Shaping a nanobody against a fungal EthD domain

The nanobody covers a mostly helical patch of an EthD domain-containing protein from Leotiomycetes, together with a neighboring loop and the edge of a strand. The surface mixes hydrophobic side chains with acidic and basic ones.

Target sequence: MSFKVTVMYPNKLDTVFNMEHYLSNHMPLAEKIWGPLGLLNWELVEVVAGVDGKQSTFSVVNILTWNDGASYSAALKADDAARIFEDLPLVCNHEPIFVAGNVVARG

Starting nanobody: QVQLQESGGGLVQPGGSLRLSCAASGDISLVHFMGWYRQSPGKQRELVATISKRGLTRHVYSVKGRFTISRENAKNAWYLQMNSLKPEDTGVYYCHAWDPLEGVSWGQGTQVTVSS

Folding the sequences together gives this model.
């Protein structure tokens, strides 16, 4: 049963998001540490304005697919996970929000 | 859920010192950043200093050399030692914690007033 973790970065007036570092350093580090622990893939979305033209609350969204929720929970607690999280200030000057859950349906 | 309680604020003269303490309750095993923000009257809350789970510290330029963040893992606590205080350091100081499951947690704030 696949498990999704959505990581959302704020879209504030002073937000700085370093896409080059994210793709060249952060995500390779995350793959190295979490790949063996159940991270299957990820999809990075650069958020556009909403359909009504208003500014989105989030600027960048990363959709991670994990083997299961237990694998995700264990990966968060692994000693080396701290290296991934300590890299976050080099990615964005605002902390992301994580939401996690099971896939219950597909269209 | 992590709950945060600040202490150590007060009134102090310019050039004086204060030590702020933040006590955390609950499971902080996933907290990866701890820190202090401050809010002066009429301004937005701003970062002062952070310390990571592995002990990496960061201080904003305006307080570098005067303030030192530290942590005491055995007590689930972190501290802000504030030396050489200036009137512009006056504000409400909030302790802050971040983890990937709960996001940001804030304390209630403690008042620091630097005045003659």
């Amino acid at each position: 049963m696949s498990f999704k973790v959505t990581v959302m970065y704020p879209n504030k007036l002073d937000t700085v998001f370093n896409m080059e570092h994210y793709l060249s350093n952060h995500m390779p580090l995350a793959e190295k540490i979490w790949g063996p622990l159940g991270l299957l893939n990820w999809e990075l979305v650069e958020v556009v304005a909403g359909v009504d033209g208003k500014q989105s609350t989030f600027s960048v969204v990363n959709i991670l697919t994990w083997n299961d929720g237990a694998s995700y929970s264990a990966a968060l607690k692994a000693d080396d996970a701290a290296r991934i999280f300590e890299d976050l200030p080099l990615v964005c000057n605002h902390e992301p929000i994580f939401v996690a859950g099971n896939v219950v349906a597909r269209g | 859920q992590v709950q945060l309680q600040e202490s150590g604020g007060g009134l102090v003269q310019p050039g004086g010192s204060l030590r702020l303490s933040c006590a955390a309750s609950g499971d902080i095993s996933l907290v990866h950043f701890m820190g202090w923000y401050r809010q002066s009257p009429g301004k937005q809350r701003e970062l002062v200093a952070t310390i990571s789970k592995r002990g990496l510290t960061r201080h904003v330029y305006s307080v570098k050399g005067r303030f030192t963040i530290s942590r005491e893992n055995a007590k689930n606590a972190w501290y802000l030692q504030m030396n050489s205080l200036k009137p512009e350091d006056t504000g409400v100081y909030y302790c802050h914690a971040w983890d990937p499951l709960e996001g940001v947690s804030w304390g209630q704030g403690t008042q620091v007033t630097v005045s003659s």

Every structure and binding outcome here comes from computation, and none has been measured. Residues are numbered sequentially along each chain, not by an antibody scheme. All substitutions are in the nanobody's binding loops, CDR1 to CDR3, and each mutant is built on and compared with the best design so far.

What does R54T do in CDR2? Arg54 lies against target Ala82 and Glu86, forming a salt bridge and a backbone hydrogen bond with the glutamate while sitting near the like-charged target Arg83. The mutant ranks about the same and is not kept. Thr54 hydrogen-bonds to Glu86, and the nanobody's Arg58 gains contact with target Pro89. These gains, with less charge repulsion, may offset the lost salt bridge.

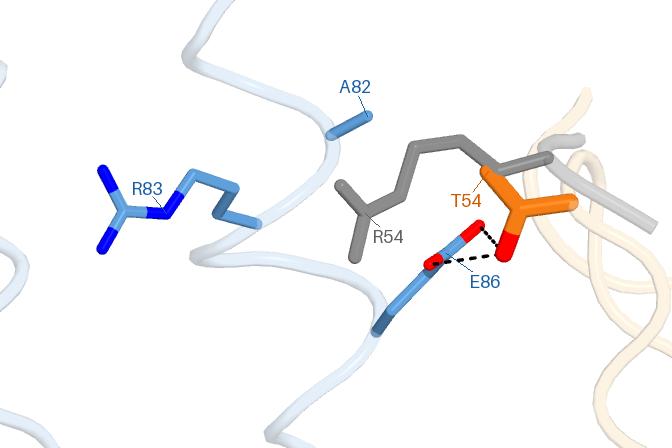
R54T beside target Ala82, Arg83 and Glu86, with the old side chain gray, the new one orange and target residues blue. Here and below, any dashes link polar atoms that lie close in one sampled model; the text follows the consensus of the predictions, so the two can differ.

How does S52G fare in the same loop? Ser52 rests against target Glu86 and hydrogen-bonds to it. The substitution is predicted to weaken binding, and no reliable pose emerges. Glycine has no hydroxyl to offer the carboxylate, and it may also loosen the loop.

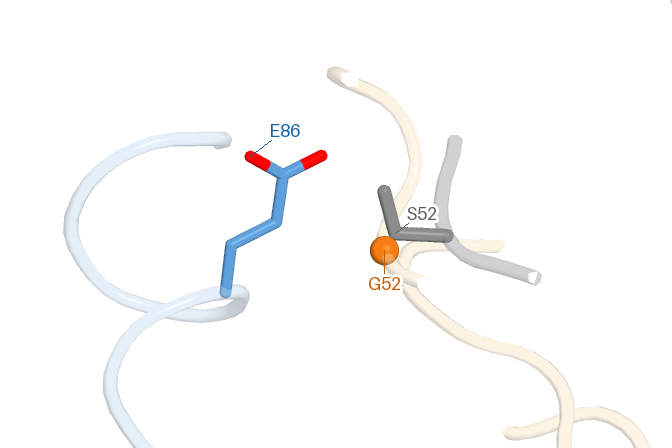
S52G beside target Glu86.

What comes of swapping isomers with L30I? Leu30, in CDR1, touches target Leu76 and Lys77. This mutant scores below the starting design. Its placement is uncertain, but isoleucine branches closer to the backbone, which could alter the fit despite equal size and similar hydrophobicity.

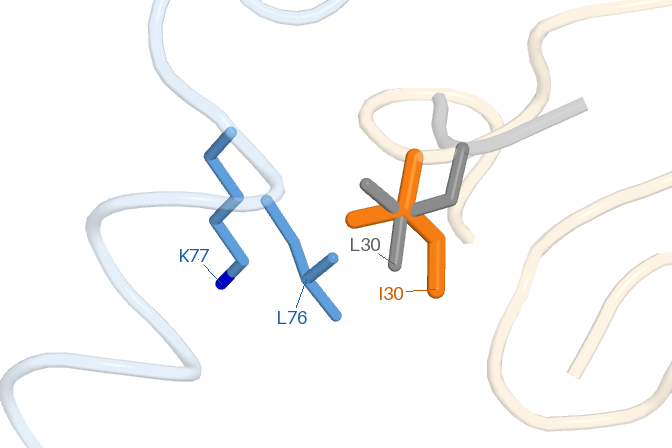
L30I beside target Leu76 and Lys77.

What happens when H96R and P100D bring charges into CDR3? His96 only grazes target Glu95, while Pro100 nestles against target Leu76, Phe85 and Phe98. The pair ranks far lower and yields no dependable pose. A carboxylate in that hydrophobic cluster is a plausible cause, though the two effects cannot be separated.

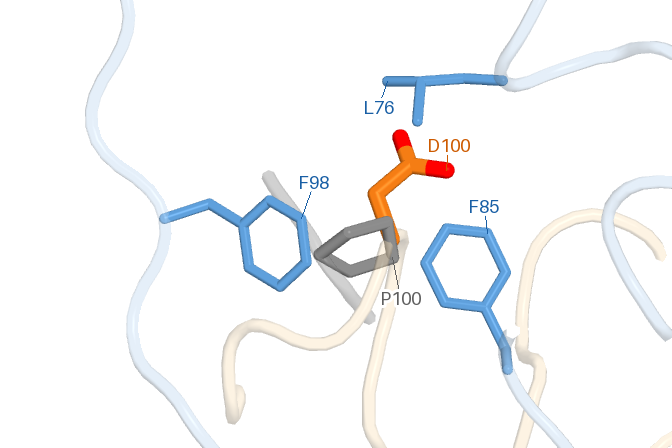
P100D laid onto the earlier design's pose, with target Leu76, Phe85 and Phe98.

And D99S, also in CDR3? Asp99 makes no steady contact with the target. The substitution is predicted to strengthen binding greatly, and this becomes the best design so far. Ser99 makes no steady contact either, so contacts do not explain the gain. Serine may favor the loop's bound shape, or shedding a negative charge may suit a site containing glutamates.

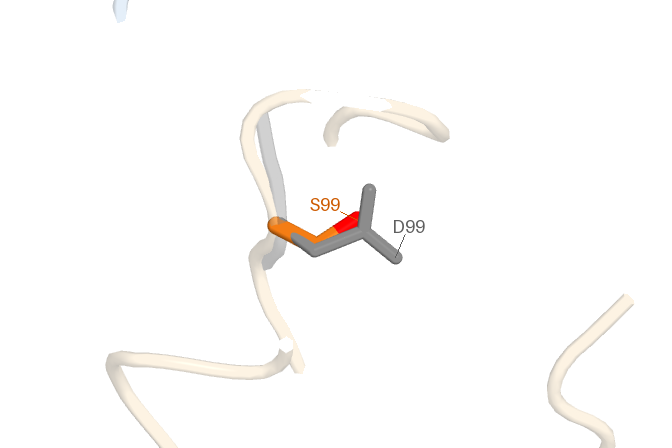
D99S, with no target residue close enough to be drawn.

How do the larger aromatics of F33W and V104Y fit? Phe33, in CDR1, lies against target Phe85, Glu86 and Pro89, and Val104, in CDR3, brushes target Glu95. Together they are expected to hurt. Trp33 trades packing on Phe85 for a hydrogen bond to its backbone, and Tyr104 hydrogen-bonds to the side chain and backbone of Glu95. The new bonds may not repay the cost of displacing water and fitting bulkier rings; either substitution could be responsible.

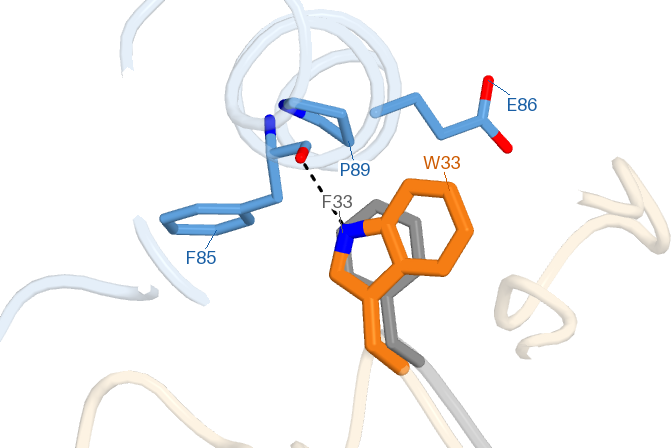
F33W beside target Phe85, Glu86 and Pro89.

What follows from P100F? Pro100 sits among target Leu76, Phe85 and Phe98. The mutant scores far below the best design so far, with no trustworthy pose. Phenylalanine is hydrophobic like these neighbors, so the site probably also depends on proline's compact size or its restraint on the backbone.

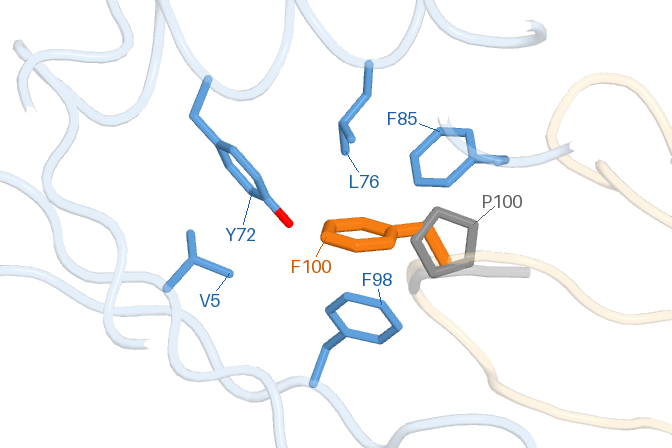
P100F among target Val5, Tyr72, Leu76, Phe85 and Phe98.

What about W98H, nearby in CDR3? Trp98 spreads across target Phe85, Leu88, Glu95, Pro96 and Phe98 and hydrogen-bonds to the backbone of Pro96. Binding is predicted to weaken sharply, and the mutant cannot be placed with confidence. Histidine's smaller, more polar ring likely leaves much of this surface uncovered.

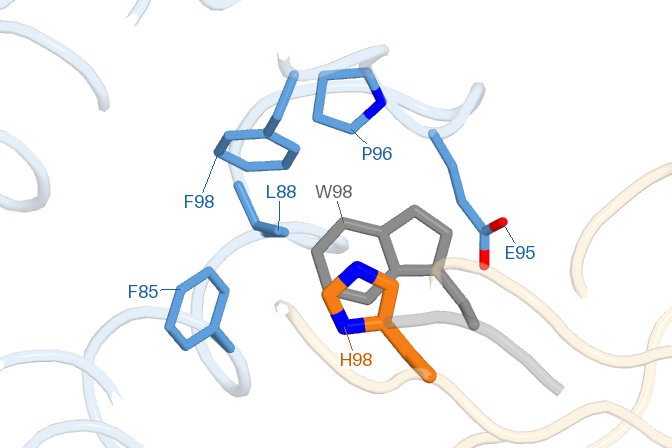
W98H among target Phe85, Leu88, Glu95, Pro96 and Phe98.

How does CDR1 respond to H32L? His32 rests on target Ala82 and Phe85. The mutant ranks much lower. With no settled pose to inspect, one can only infer that a flat ring suits this helix face better than a branched aliphatic chain.

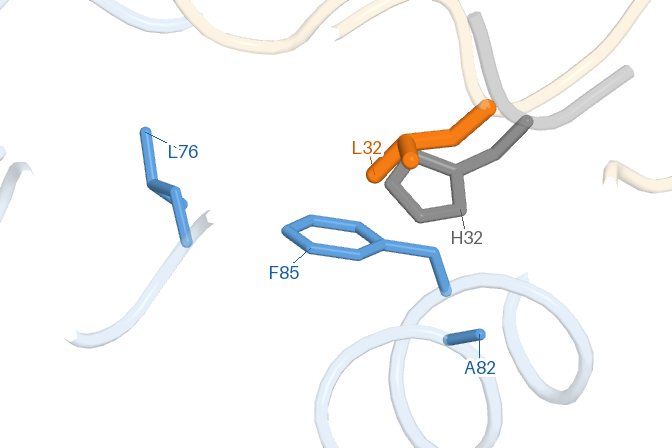
H32L beside target Leu76, Ala82 and Phe85.

And H32Y, replacing the same histidine over target Ala82 and Phe85? It scores below the best design so far, though by less than leucine. Tyr32 keeps both contacts and adds a hydrogen bond to the backbone of target Leu76. The contacts do not account for the drop, although accommodating the hydroxyl may carry a cost.

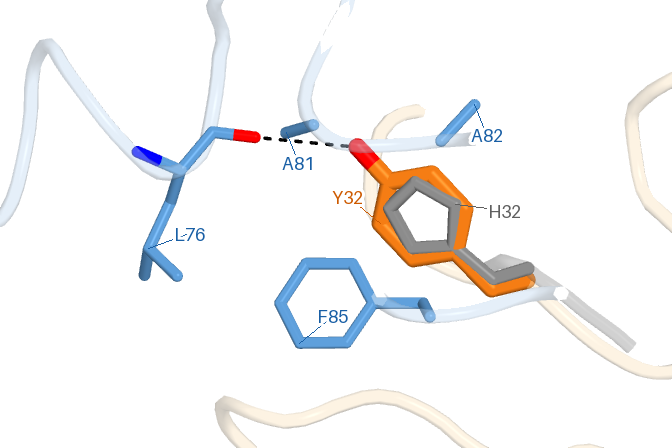
H32Y beside target Leu76, Ala81, Ala82 and Phe85.

What results from pairing R54L with P100D? Arg54 touches target Ala82 and Glu86 near Arg83, and Pro100 meets target Leu76, Phe85 and Phe98. The combination is expected to hurt badly, and its pose is unresolved. Both mutants containing Asp100 fall far, which casts suspicion on it, but leucine also removes a polar side chain beside Glu86.

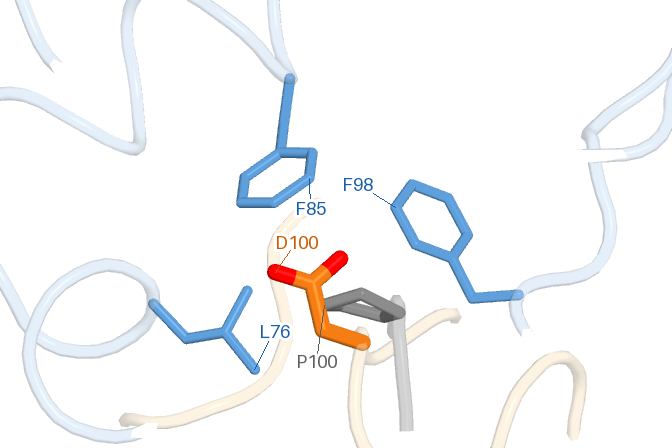
P100D laid onto the earlier design's pose, beside target Leu76, Phe85 and Phe98.

Where does F33I lead? The ring of Phe33 contacts target Phe85, Glu86 and Pro89. This mutant ranks higher and becomes the best design so far, carrying Ser99 along. Ile33 settles against target Leu88 and Pro89, and the nanobody's Leu56 now reaches Glu86. Meanwhile Leu30 eases off target Leu76 and Lys77, and Arg54 loses its backbone hydrogen bond. The smaller hydrophobic side chain seems to let the nanobody reseat itself.

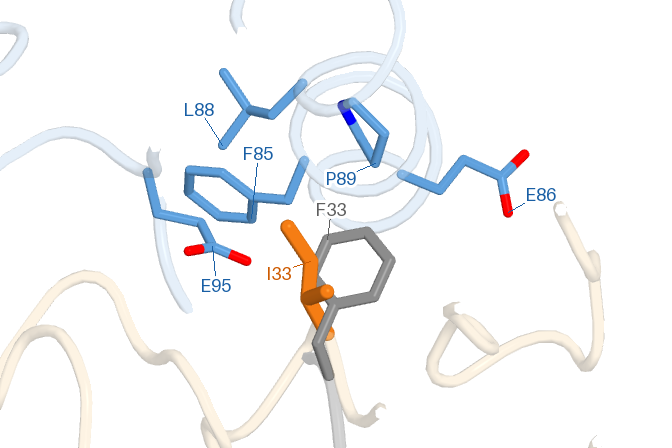
F33I among target Phe85, Glu86, Leu88, Pro89 and Glu95.

What does trimming that position with I33V do? Ile33 leans on target Leu88 and Pro89. The change is predicted to weaken binding. Val33 only skims target Phe85, Pro89 and Glu95, suggesting that it is too short to fill the space isoleucine occupies.

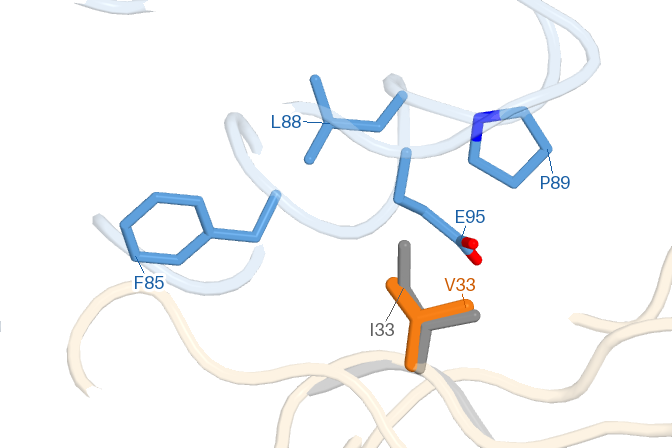
I33V among target Phe85, Leu88, Pro89 and Glu95.

How does W98Y compare? Trp98 still spans target Phe85, Leu88, Glu95, Pro96 and Phe98. The mutant scores well below the best design so far. Tyr98 preserves the hydrogen bond to the Pro96 backbone but loses both target phenylalanines. Taken with the histidine result, this suggests that the breadth of tryptophan's double ring is what matters.

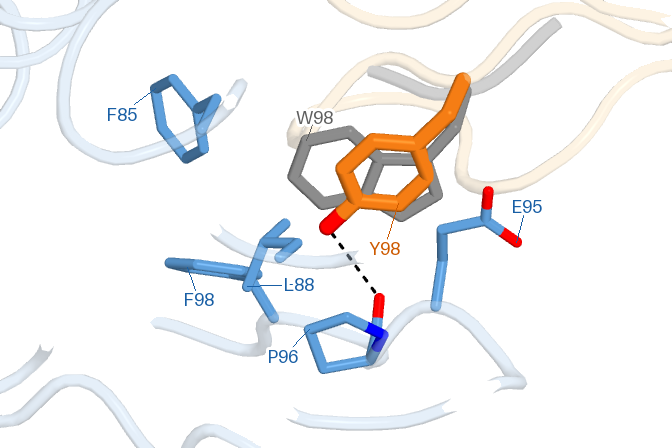
W98Y among target Phe85, Leu88, Glu95, Pro96 and Phe98.

What do H32F and L101R do together? His32 lies on target Ala82 and Phe85, and Leu101, in CDR3, lightly touches target Leu76. The pair ranks far lower. Phe32 keeps histidine's contacts, while Arg101 finds no steady partner. So small a change in contacts neither explains the fall nor assigns the blame.

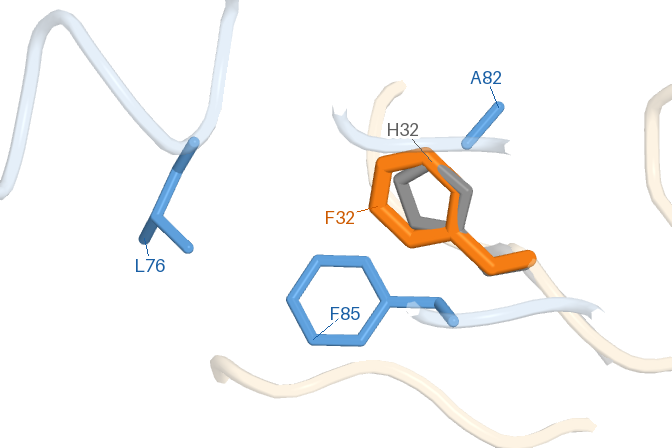
H32F beside target Leu76, Ala82 and Phe85.

What if R54K exchanges one positive side chain for another? Arg54 now contacts target Ala82, Arg83 and Glu86, with a salt bridge to the last. Predicted binding weakens greatly. Lys54 hardly reaches Ala82 and Glu86, and the bridge is gone. Since threonine was tolerated in the starting design, close contact with Glu86 may count for more than charge itself.

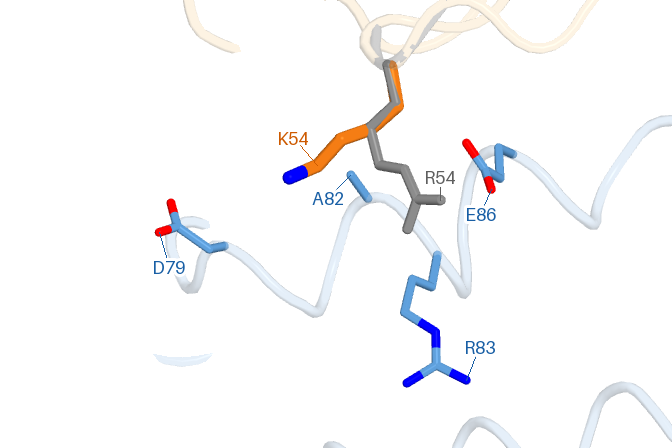
R54K beside target Asp79, Ala82, Arg83 and Glu86.

How does L101R do alone? Leu101 has just its glancing contact with target Leu76. The substitution is expected to hurt, though less than when paired with H32F. Arg101 brushes target Leu76 and Lys77, where a hydrophobic neighbor and a like charge probably offer it little.

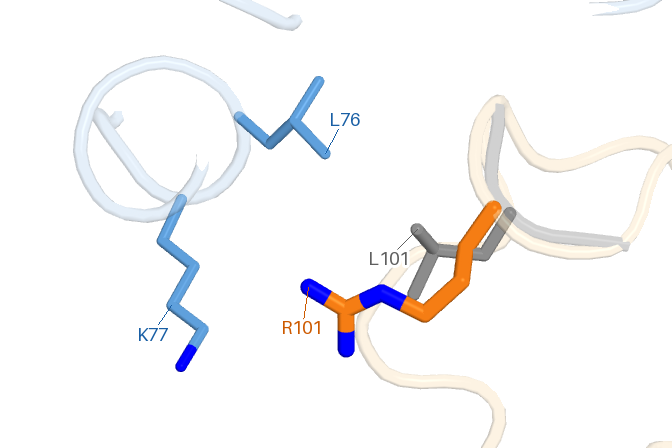
L101R beside target Leu76 and Lys77.

What is the effect of the polar pair L30T and L56N? Leu30 grazes target Leu76 and Lys77, and Leu56, in CDR2, rests on target Glu86. The mutant scores far below the best design so far. Thr30 has no steady contact, while Asn56 hydrogen-bonds to Glu86. The nanobody's Val104 leaves target Glu95 and its framework Gln44 meets target Leu13, hinting at a shifted pose. Lost hydrophobic contact at either substituted position could be the cause.

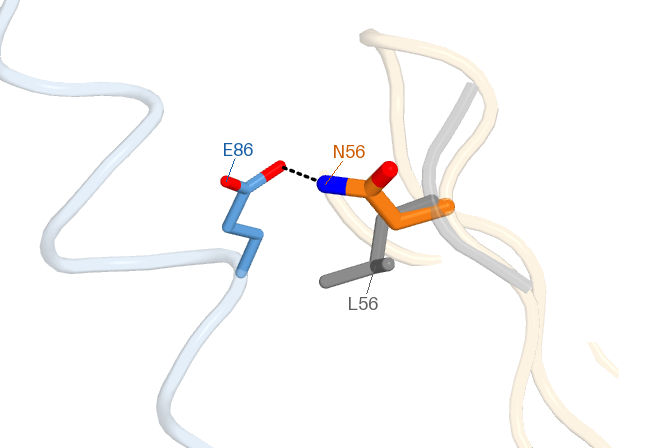
L56N beside target Glu86.

And H32F combined with V104A? His32 sits on target Ala82 and Phe85, and Val104 against target Glu95. The pair is predicted to strengthen binding and is kept. Phe32 extends its contacts to target Ala81, while Ala104 only grazes Glu95. The nanobody's Leu30 regains target Leu76, and its Ile33 slips off target Pro89. A nonpolar ring plausibly suits the alanine-lined helix face, but Phe32 also appeared in a much lower-ranked pair, so neither substitution can claim the gain alone.

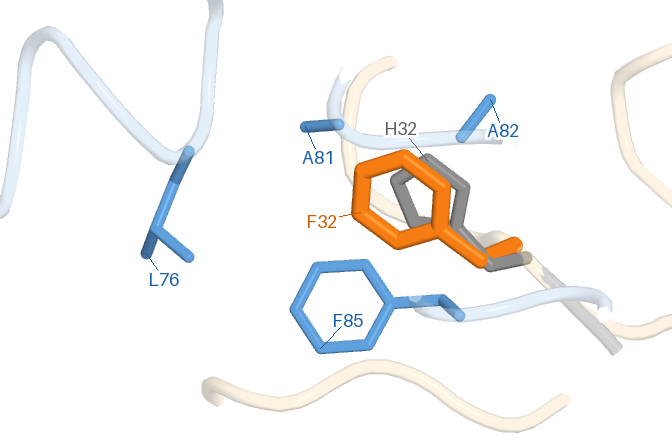
H32F beside target Leu76, Ala81, Ala82 and Phe85.

That mutant is the best design overall. It carries H32F, F33I, D99S and V104A, ranks far higher than the start and has a confidently predicted interface.

Final nanobody: QVQLQESGGGLVQPGGSLRLSCAASGDISLVFIMGWYRQSPGKQRELVATISKRGLTRHVYSVKGRFTISRENAKNAWYLQMNSLKPEDTGVYYCHAWSPLEGASWGQGTQVTVSS

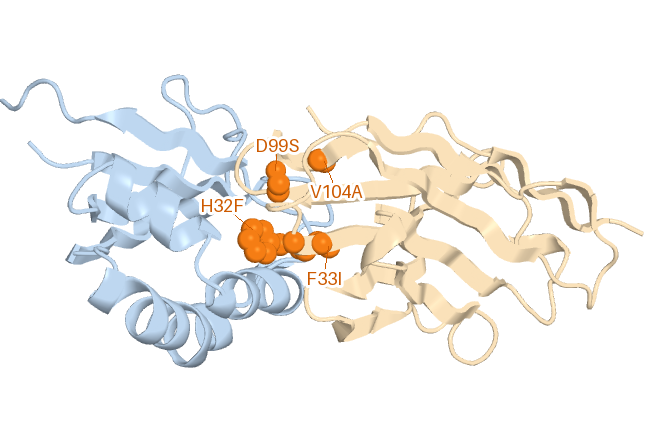
The final complex, with the target pale blue, the nanobody pale orange and side chains that differ from the start as orange spheres.

What, then, does this target want from a binder? The predictions favor close-fitting hydrophobic cover around target Phe85. The nanobody's Trp98 supplies a broad ring reaching target Leu88, Pro96 and Phe98, and its compact Pro100 fits against target Leu76, Phe85 and Phe98. Leucines at nanobody positions 30 and 101 flank target Leu76. Position 32 favors a flat ring over target Ala82 and Phe85, with phenylalanine coming out ahead only alongside Ala104. Position 33 favors mid-sized isoleucine over phenylalanine or valine.

Target Glu86 is the polar anchor, met by the nanobody's Ser52 hydroxyl, Arg54 salt bridge and Leu56 packing, while the nanobody's His96 hydrogen-bonds to target Glu95. Serine is strongly favored over aspartate at nanobody position 99, even without direct contact.

The predictions disfavor smaller rings at nanobody position 98, bulk or probably charge at 100, glycine at 52, lysine at 54, arginine at 101, isoleucine at 30, and leucine or tyrosine at 32. An added hydrogen bond is not enough to make a design rank higher here, and even conservative swaps need checking for shape.